Student: The target is a bacterial C40 family peptidase, with this sequence: MRQKAASSLTLQQCRINLPRTAQQQYDVTQHIPLSEAQAGDLVFFHSTYNAGSYITHVGIYLGNNRMFHAGDPIGYADLTSPYWQQHLVGAGRIKQ

The starting binder is this nanobody: EVQLVESGGGLVQAGGSLRLSCVASGIPFRDFFLAWYRQPPGNERDWVATILFDFTATADSVKGRFTVSRDNAKNTLYLQMNSLEPEDTATYYCWDFINGIWGQGTLVTVSS

Predicted complex (target, then binder):
Amino acid sequence: MRQKAASSLTLQQCRINLPRTAQQQYDVTQHIPLSEAQAGDLVFFHSTYNAGSYITHVGIYLGNNRMFHAGDPIGYADLTSPYWQQHLVGAGRIKQ
Amino acid sequence: EVQLVESGGGLVQAGGSLRLSCVASGIPFRDFFLAWYRQPPGNERDWVATILFDFTATADSVKGRFTVSRDNAKNTLYLQMNSLEPEDTATYYCWDFINGIWGQGTLVTVSS
Repeated sequence: MRQKAASSLTLQQCRINLPRTAQQQYDVTQHIPLSEAQAGDLVFFHSTYNAGSYITHVGIYLGNNRMFHAGDPIGYADLTSPYWQQHLVGAGRIKQ
Repeated sequence: EVQLVESGGGLVQAGGSLRLSCVASGIPFRDFFLAWYRQPPGNERDWVATILFDFTATADSVKGRFTVSRDNAKNTLYLQMNSLEPEDTATYYCWDFINGIWGQGTLVTVSS
């Protein structure tokens, strides 16, 4: 599969690049427990697919145990679900 | 190199409207996972709205008043702000989740 962004926007290109981006964002954000997260903080996950990095997925925390993320499908997820609980690492606050 | 440049800020009276722009360069805009944040004077940056492809989410505090959209031909993300209130006064920033990059910000001042 060609992964050149110039040809089109695709979910596959976004998903293929997410592990490096998620790990990079985890590395540079202030880590906090989900219980202290606020809307707009990032939430991080491990092992959502077979990747070479610890952090494999990231979303935007919306409050009330909900996130918006580039999943399949793109959209909202309930963080109380067993799947997301099993993979949760924590939240991260974007620094200025 | 990826860069984000915000514009469109200014002084507006309460009840008014503004449209902010964030122009992205360095890679085709369509791959951008982008957001608007705002920083009120003396406060931390607060999330405002996010777009990924054609899907959007907005903070409850601005839902129904602010709309995020994009123009892929111009590599531009927009924030349409209607029914502005003094509490919307802030520096507005564009954020790229893929590359971890902020823009420099554009100031919006809403007077009563």

Every structure and binding outcome discussed here is computed rather than measured.

Numbering residues sequentially along each chain, what happens if the binder takes two mutations, alanine 57 to lysine in CDR2 and phenylalanine 97 to tyrosine in CDR3?

Tutor: The pair is predicted to be damaging. Binder Ala57 originally rests against target Phe68 and Tyr76, while binder Phe97 meets target Leu42 and Ile60 and forms a backbone hydrogen bond to Gln25. The variant cannot be placed reliably. Adding charge or polarity to these hydrophobic contacts may be costly, but neither mutation can be blamed individually.

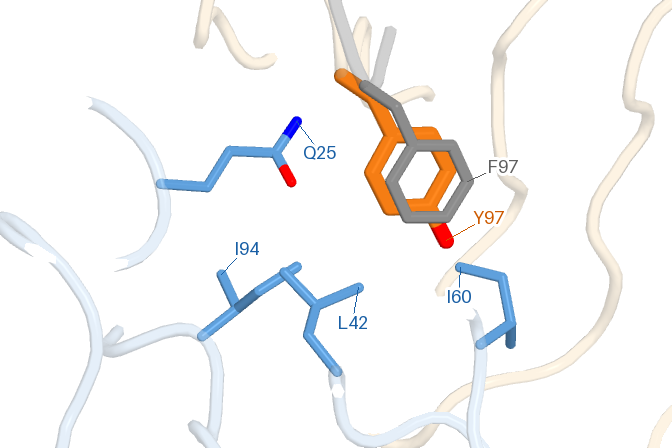
Phenylalanine 97 to tyrosine is shown with the old side chain gray, the new one orange, and target Gln25, Leu42, Ile60 and Ile94 blue. In every panel, a dashed line is a polar contact in that particular model; some don't hold up in repeat predictions, and the text doesn't count them.

Student: What about threonine 50 to isoleucine with phenylalanine 55 to tyrosine, both in CDR2?

Tutor: This is also a predicted loss. In the parent sequence, both residues touch target Phe68, and Phe55 also reaches target Ile74. No dependable binding arrangement emerges for the variant, so the cause remains unclear.

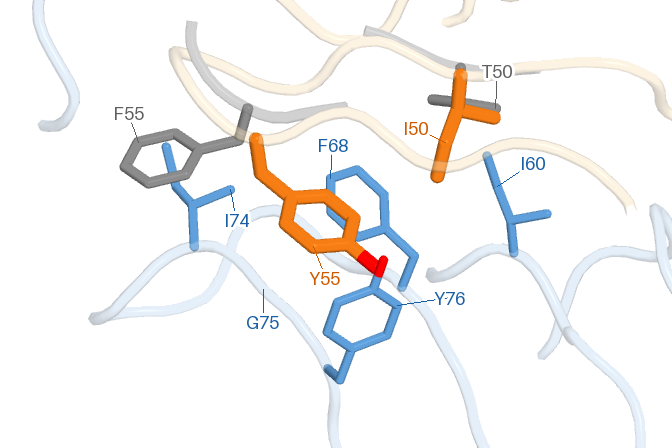
Threonine 50 to isoleucine and phenylalanine 55 to tyrosine are overlaid on the parent's pose near target Ile60, Phe68 and Ile74.

Student: And phenylalanine 32 to tyrosine, in CDR1?

Tutor: It is predicted to be tolerated, but brings no gain and is not kept. Neither ring contacts the target consistently, which may explain why the hydroxyl matters little.

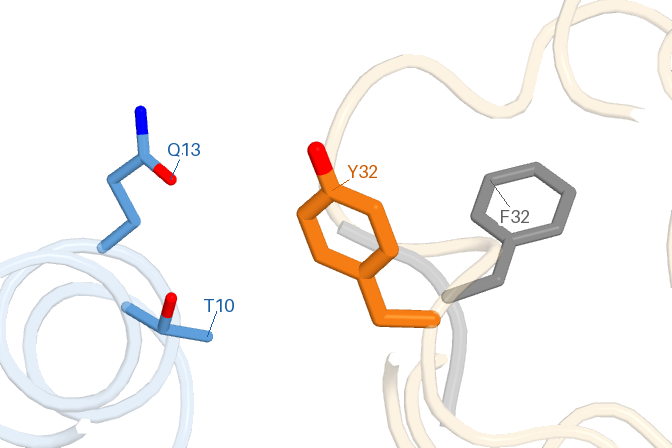
Phenylalanine 32 to tyrosine appears with target Thr10 and Gln13.

Student: How does proline 28 to tryptophan in CDR1 fare alongside leucine 52 to phenylalanine in CDR2?

Tutor: The prediction is about level, so the parent sequence stays. Position 28 has no stable target contact either way. Binder Leu52 touches target Ala70 and Ile74, whereas Phe52 touches target Ile16, Phe68 and Ala70. The binder shifts, gaining contacts such as its Asp31 with target Arg15 and losing others, such as its Trp47 with target Leu62. These exchanges seem to cancel.

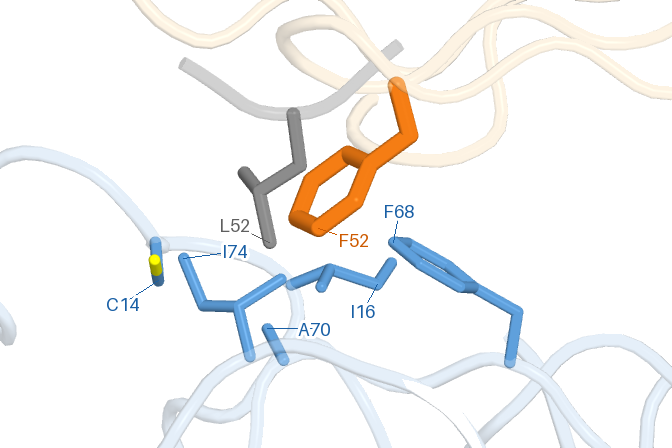
Leucine 52 to phenylalanine is drawn among target Ile16, Phe68, Ala70 and Ile74.

Student: What does aspartate 31 to isoleucine do in CDR1?

Tutor: The modelled interface deteriorates. Binder Asp31 only grazes target Gln13, yet with isoleucine the binder has no convincing placement. So faint a contact does not explain the loss.

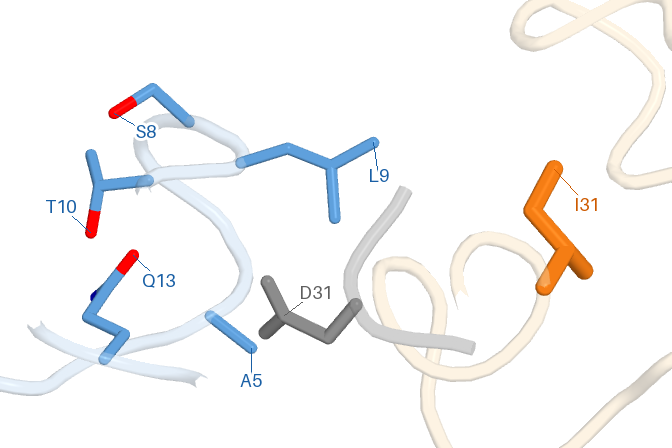
Aspartate 31 to isoleucine is superimposed on the parent's pose near target Leu9, Thr10 and Gln13.

Student: What about phenylalanine 29 to tyrosine, in the same loop?

Tutor: It is predicted to be tolerated and is not carried forward. Neither residue engages the target steadily. The binder moves and its Phe53 loses target Thr10, at no evident cost.

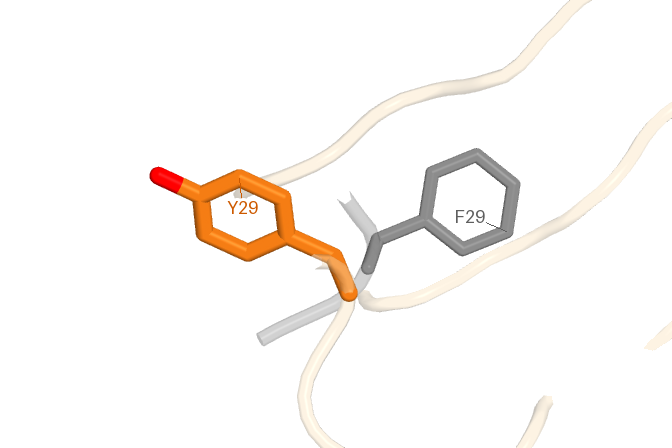
Phenylalanine 29 to tyrosine is shown with no target residue close enough to draw.

Student: Suppose CDR2 takes leucine 52 to tryptophan and phenylalanine 55 to aspartate?

Tutor: That is predicted to be damaging. The original pair covers target Phe68, Ala70 and Ile74, while the variant finds no reliable position. Tryptophan may be too bulky, or aspartate too polar for this hydrophobic patch; their effects cannot be separated.

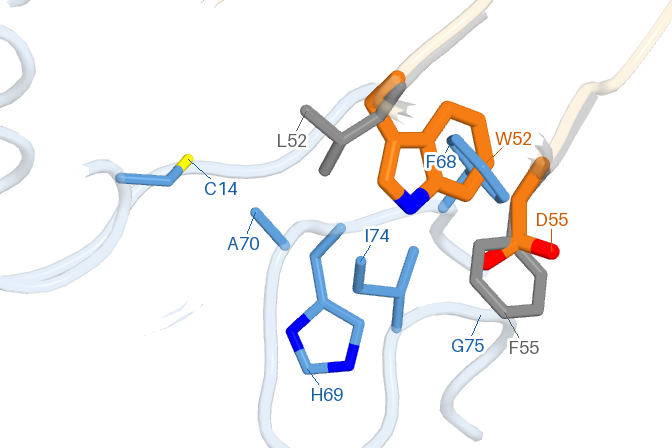
Leucine 52 to tryptophan and phenylalanine 55 to aspartate are laid onto the parent's pose beside target Phe68, Ala70 and Ile74.

Student: And phenylalanine 33 to tryptophan in CDR1, with leucine 52 to isoleucine?

Tutor: The modelled interface improves, and this variant becomes the parent sequence. Binder Ile52 retains target Ala70 and Ile74 and adds Phe68 and His69, suggesting that its branching suits this surface. Where binder Phe33 leaned on target Ile60, Trp33 only brushes target Val58, Ile60, His69 and Ala70. Binder Phe97 also trades target Ile60 for Thr21 and Val58. This variant alone cannot tell us which mutation helps.

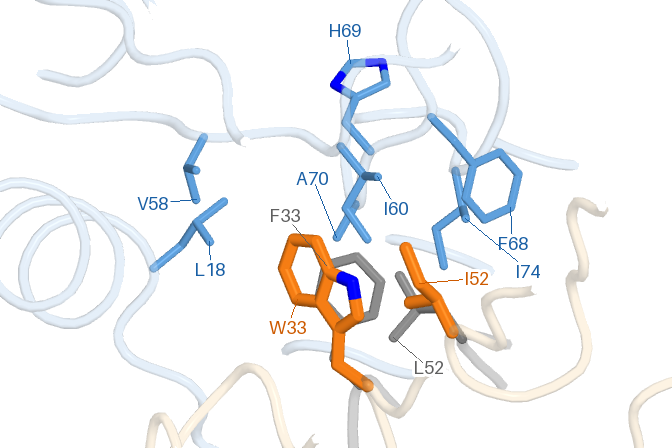
Phenylalanine 33 to tryptophan and leucine 52 to isoleucine appear with target Val58, Ile60, Phe68, His69, Ala70 and Ile74.

Student: What comes of glycine 100 to leucine, in CDR3?

Tutor: A predicted gain, and it joins the parent sequence. Glycine, lacking a side chain, hardly reaches target Gln25. Leucine lies against Gln24, Gln25 and Val28 on a target helix, plausibly burying the valine and the glutamines' carbon stems. Other contacts adjust too: binder Phe32 meets target Ile16, and binder Phe97 returns to target Ile60.

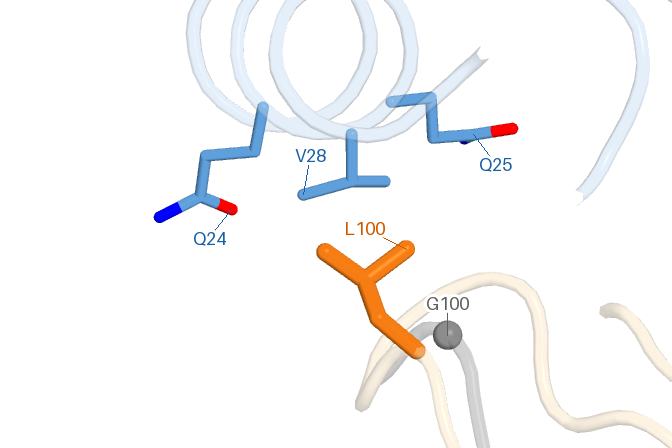
Glycine 100 to leucine is shown beside target Gln24, Gln25 and Val28.

Student: How about isoleucine 52 to valine?

Tutor: It is predicted to be damaging, so isoleucine stays. Binder Ile52 fits against target Phe68, His69, Ala70 and Ile74, whereas valine loses His69 and merely skims the others. One carbon smaller, it probably underfills the site.

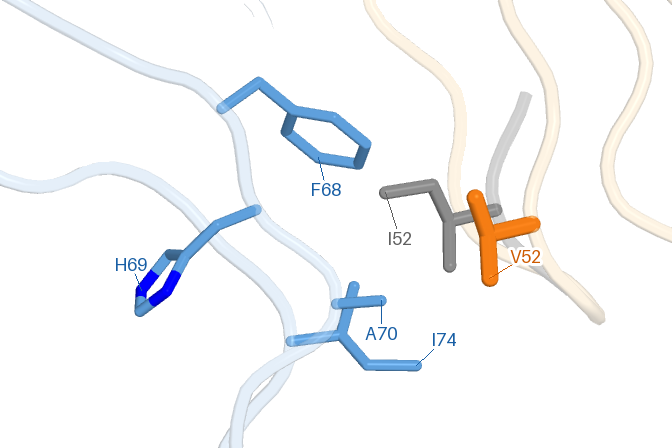
Isoleucine 52 to valine is drawn with target Phe68, His69, Ala70 and Ile74.

Student: And proline 28 to threonine?

Tutor: The prediction is essentially unchanged, and proline is retained. Neither residue holds a target contact. Elsewhere, binder Trp33 gains target Ala70, while binder Phe32 and Phe53 lose target Ile16 and Leu11, respectively.

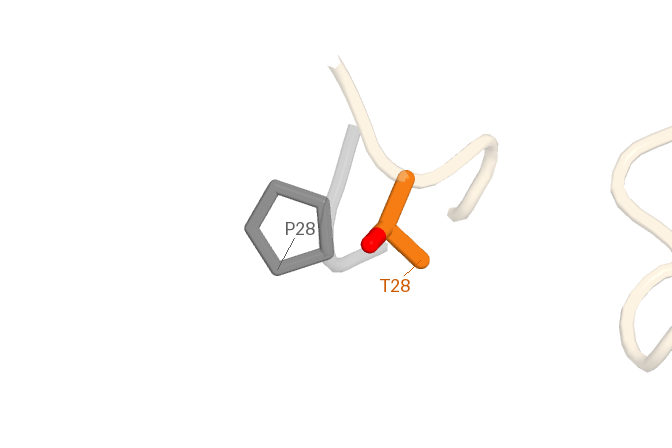
Proline 28 to threonine appears without any target residue in drawing range.

Student: What about phenylalanine 32 to valine together with tryptophan 95 to isoleucine in CDR3?

Tutor: The modelled interface deteriorates, and neither is kept. Binder Val32 retains target Ile16 but loses Leu11, and binder Ile95 lacks tryptophan's contact with target Ile94. Binder Phe97 and Leu100 also lose some packing against the target helix. Removing the broad tryptophan ring is a plausible cause, though that mutation is not tested alone.

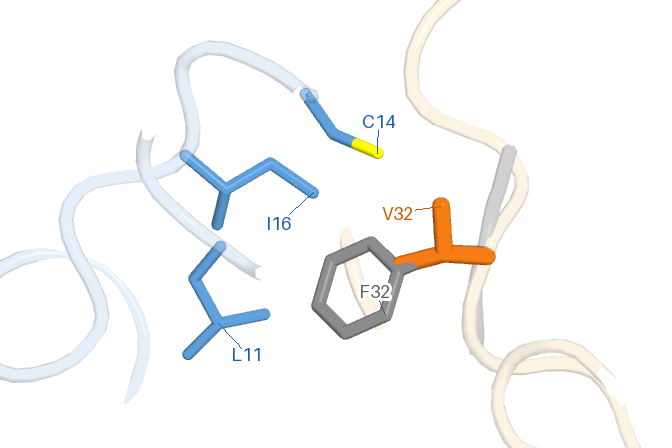
Phenylalanine 32 to valine is shown near target Leu11, Cys14 and Ile16.

Student: How does alanine 57 to valine compare?

Tutor: It is predicted to be tolerated, without replacing the parent sequence. Valine keeps target Phe68 and adds Leu62. However, binder Thr50 loses target Phe68, and binder Tyr37 loses its hydrogen bond to the target's Gly40 backbone, perhaps offsetting the extra packing.

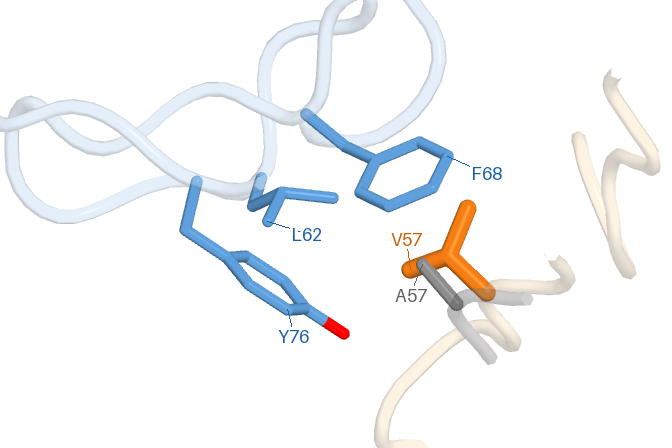
Alanine 57 to valine appears beside target Leu62, Phe68 and Tyr76.

Student: What happens with phenylalanine 32 to proline?

Tutor: The predicted effect is neutral, so the parent sequence stands. Proline keeps target Ile16 and gives up Leu11, suggesting that an aromatic ring is dispensable here.

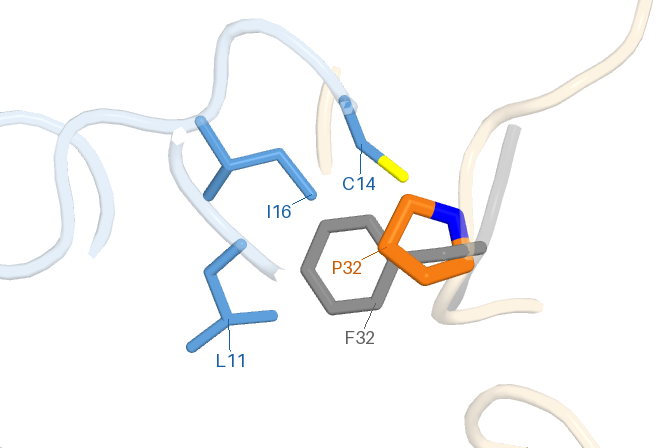
Phenylalanine 32 to proline is drawn with target Leu11, Cys14 and Ile16.

Student: And phenylalanine 32 to proline combined with phenylalanine 55 to arginine?

Tutor: This is predicted to be advantageous, and both mutations enter the parent sequence. Binder Pro32 again touches target Ile16. Arginine gives up phenylalanine's contact with target Phe68, but still lies along target Ile74 and adds a hydrogen bond to its backbone. Since proline alone is neutral, arginine probably supplies the gain, at least alongside proline. Its long stem can cover a hydrophobic side chain while its tip donates a hydrogen bond.

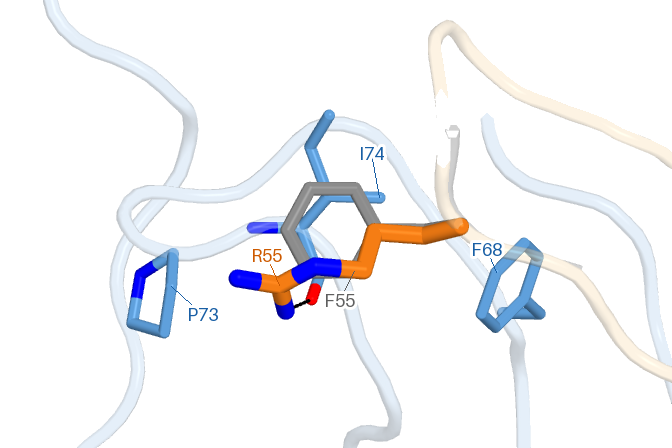
Phenylalanine 55 to arginine is shown with target Phe68, Pro73 and Ile74.

Student: What does isoleucine 52 to leucine do in this background?

Tutor: It gives a predicted loss, so isoleucine remains. Both isomers contact target Phe68, His69, Ala70 and Ile74, so the contacts do not explain the difference. Isoleucine's shape may simply fit better, which would support its contribution to the earlier gain with binder Trp33.

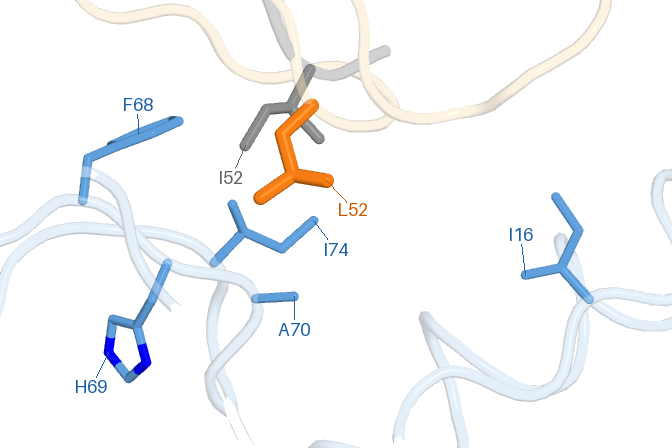
Isoleucine 52 to leucine appears among target Phe68, His69, Ala70 and Ile74.

Student: Which design comes out best overall?

Tutor: The binder carrying Pro32, Trp33, Ile52, Arg55 and Leu100 is predicted to be far better than the start, with a confidently modelled interface. Its sequence is: EVQLVESGGGLVQAGGSLRLSCVASGIPFRDPWLAWYRQPPGNERDWVATIIFDRTATADSVKGRFTVSRDNAKNTLYLQMNSLEPEDTATYYCWDFINLIWGQGTLVTVSS

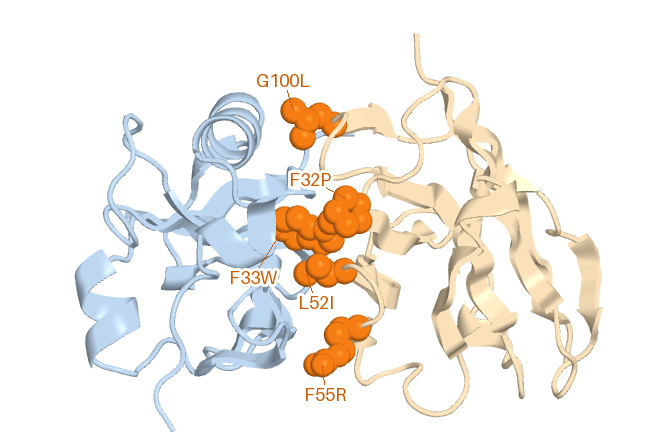
The whole final complex shows the target in pale blue, the binder in pale orange, and side chains that differ from the start as orange spheres.

Student: So what does this target want from a binder?

Tutor: The predictions favor well-fitted hydrophobic contacts supported by hydrogen bonds to the target's backbone. In CDR2, they favor isoleucine at 52, against target Phe68, His69, Ala70 and Ile74, and arginine at 55, which both covers target Ile74 and bonds to its backbone. In CDR3, they favor leucine at 100, reaching the target helix from Gln24 to Val28.

Aromatic residues carry much of the remaining interface, although their individual contributions are not isolated. Binder Trp33, Trp47 and Phe97 cover the target strands around Leu42, Val58 and Ile60, and binder Phe53 meets target Cys14 and Ile74. Binder Tyr37, Trp95 and Trp102 gather around target Ile94, with Tyr37 and Trp102 hydrogen bonding to the target backbone at Gly40 and Lys95.

Binder positions 28, 29 and 32 appear more permissive, and 57 accepts alanine or valine. The predictions argue against valine or leucine in place of Ile52, and against isoleucine at 31. They also disfavor Lys57 with Tyr97, Ile50 with Tyr55, Trp52 with Asp55, and Val32 with Ile95, though those warnings apply to the binder's mutations as pairs.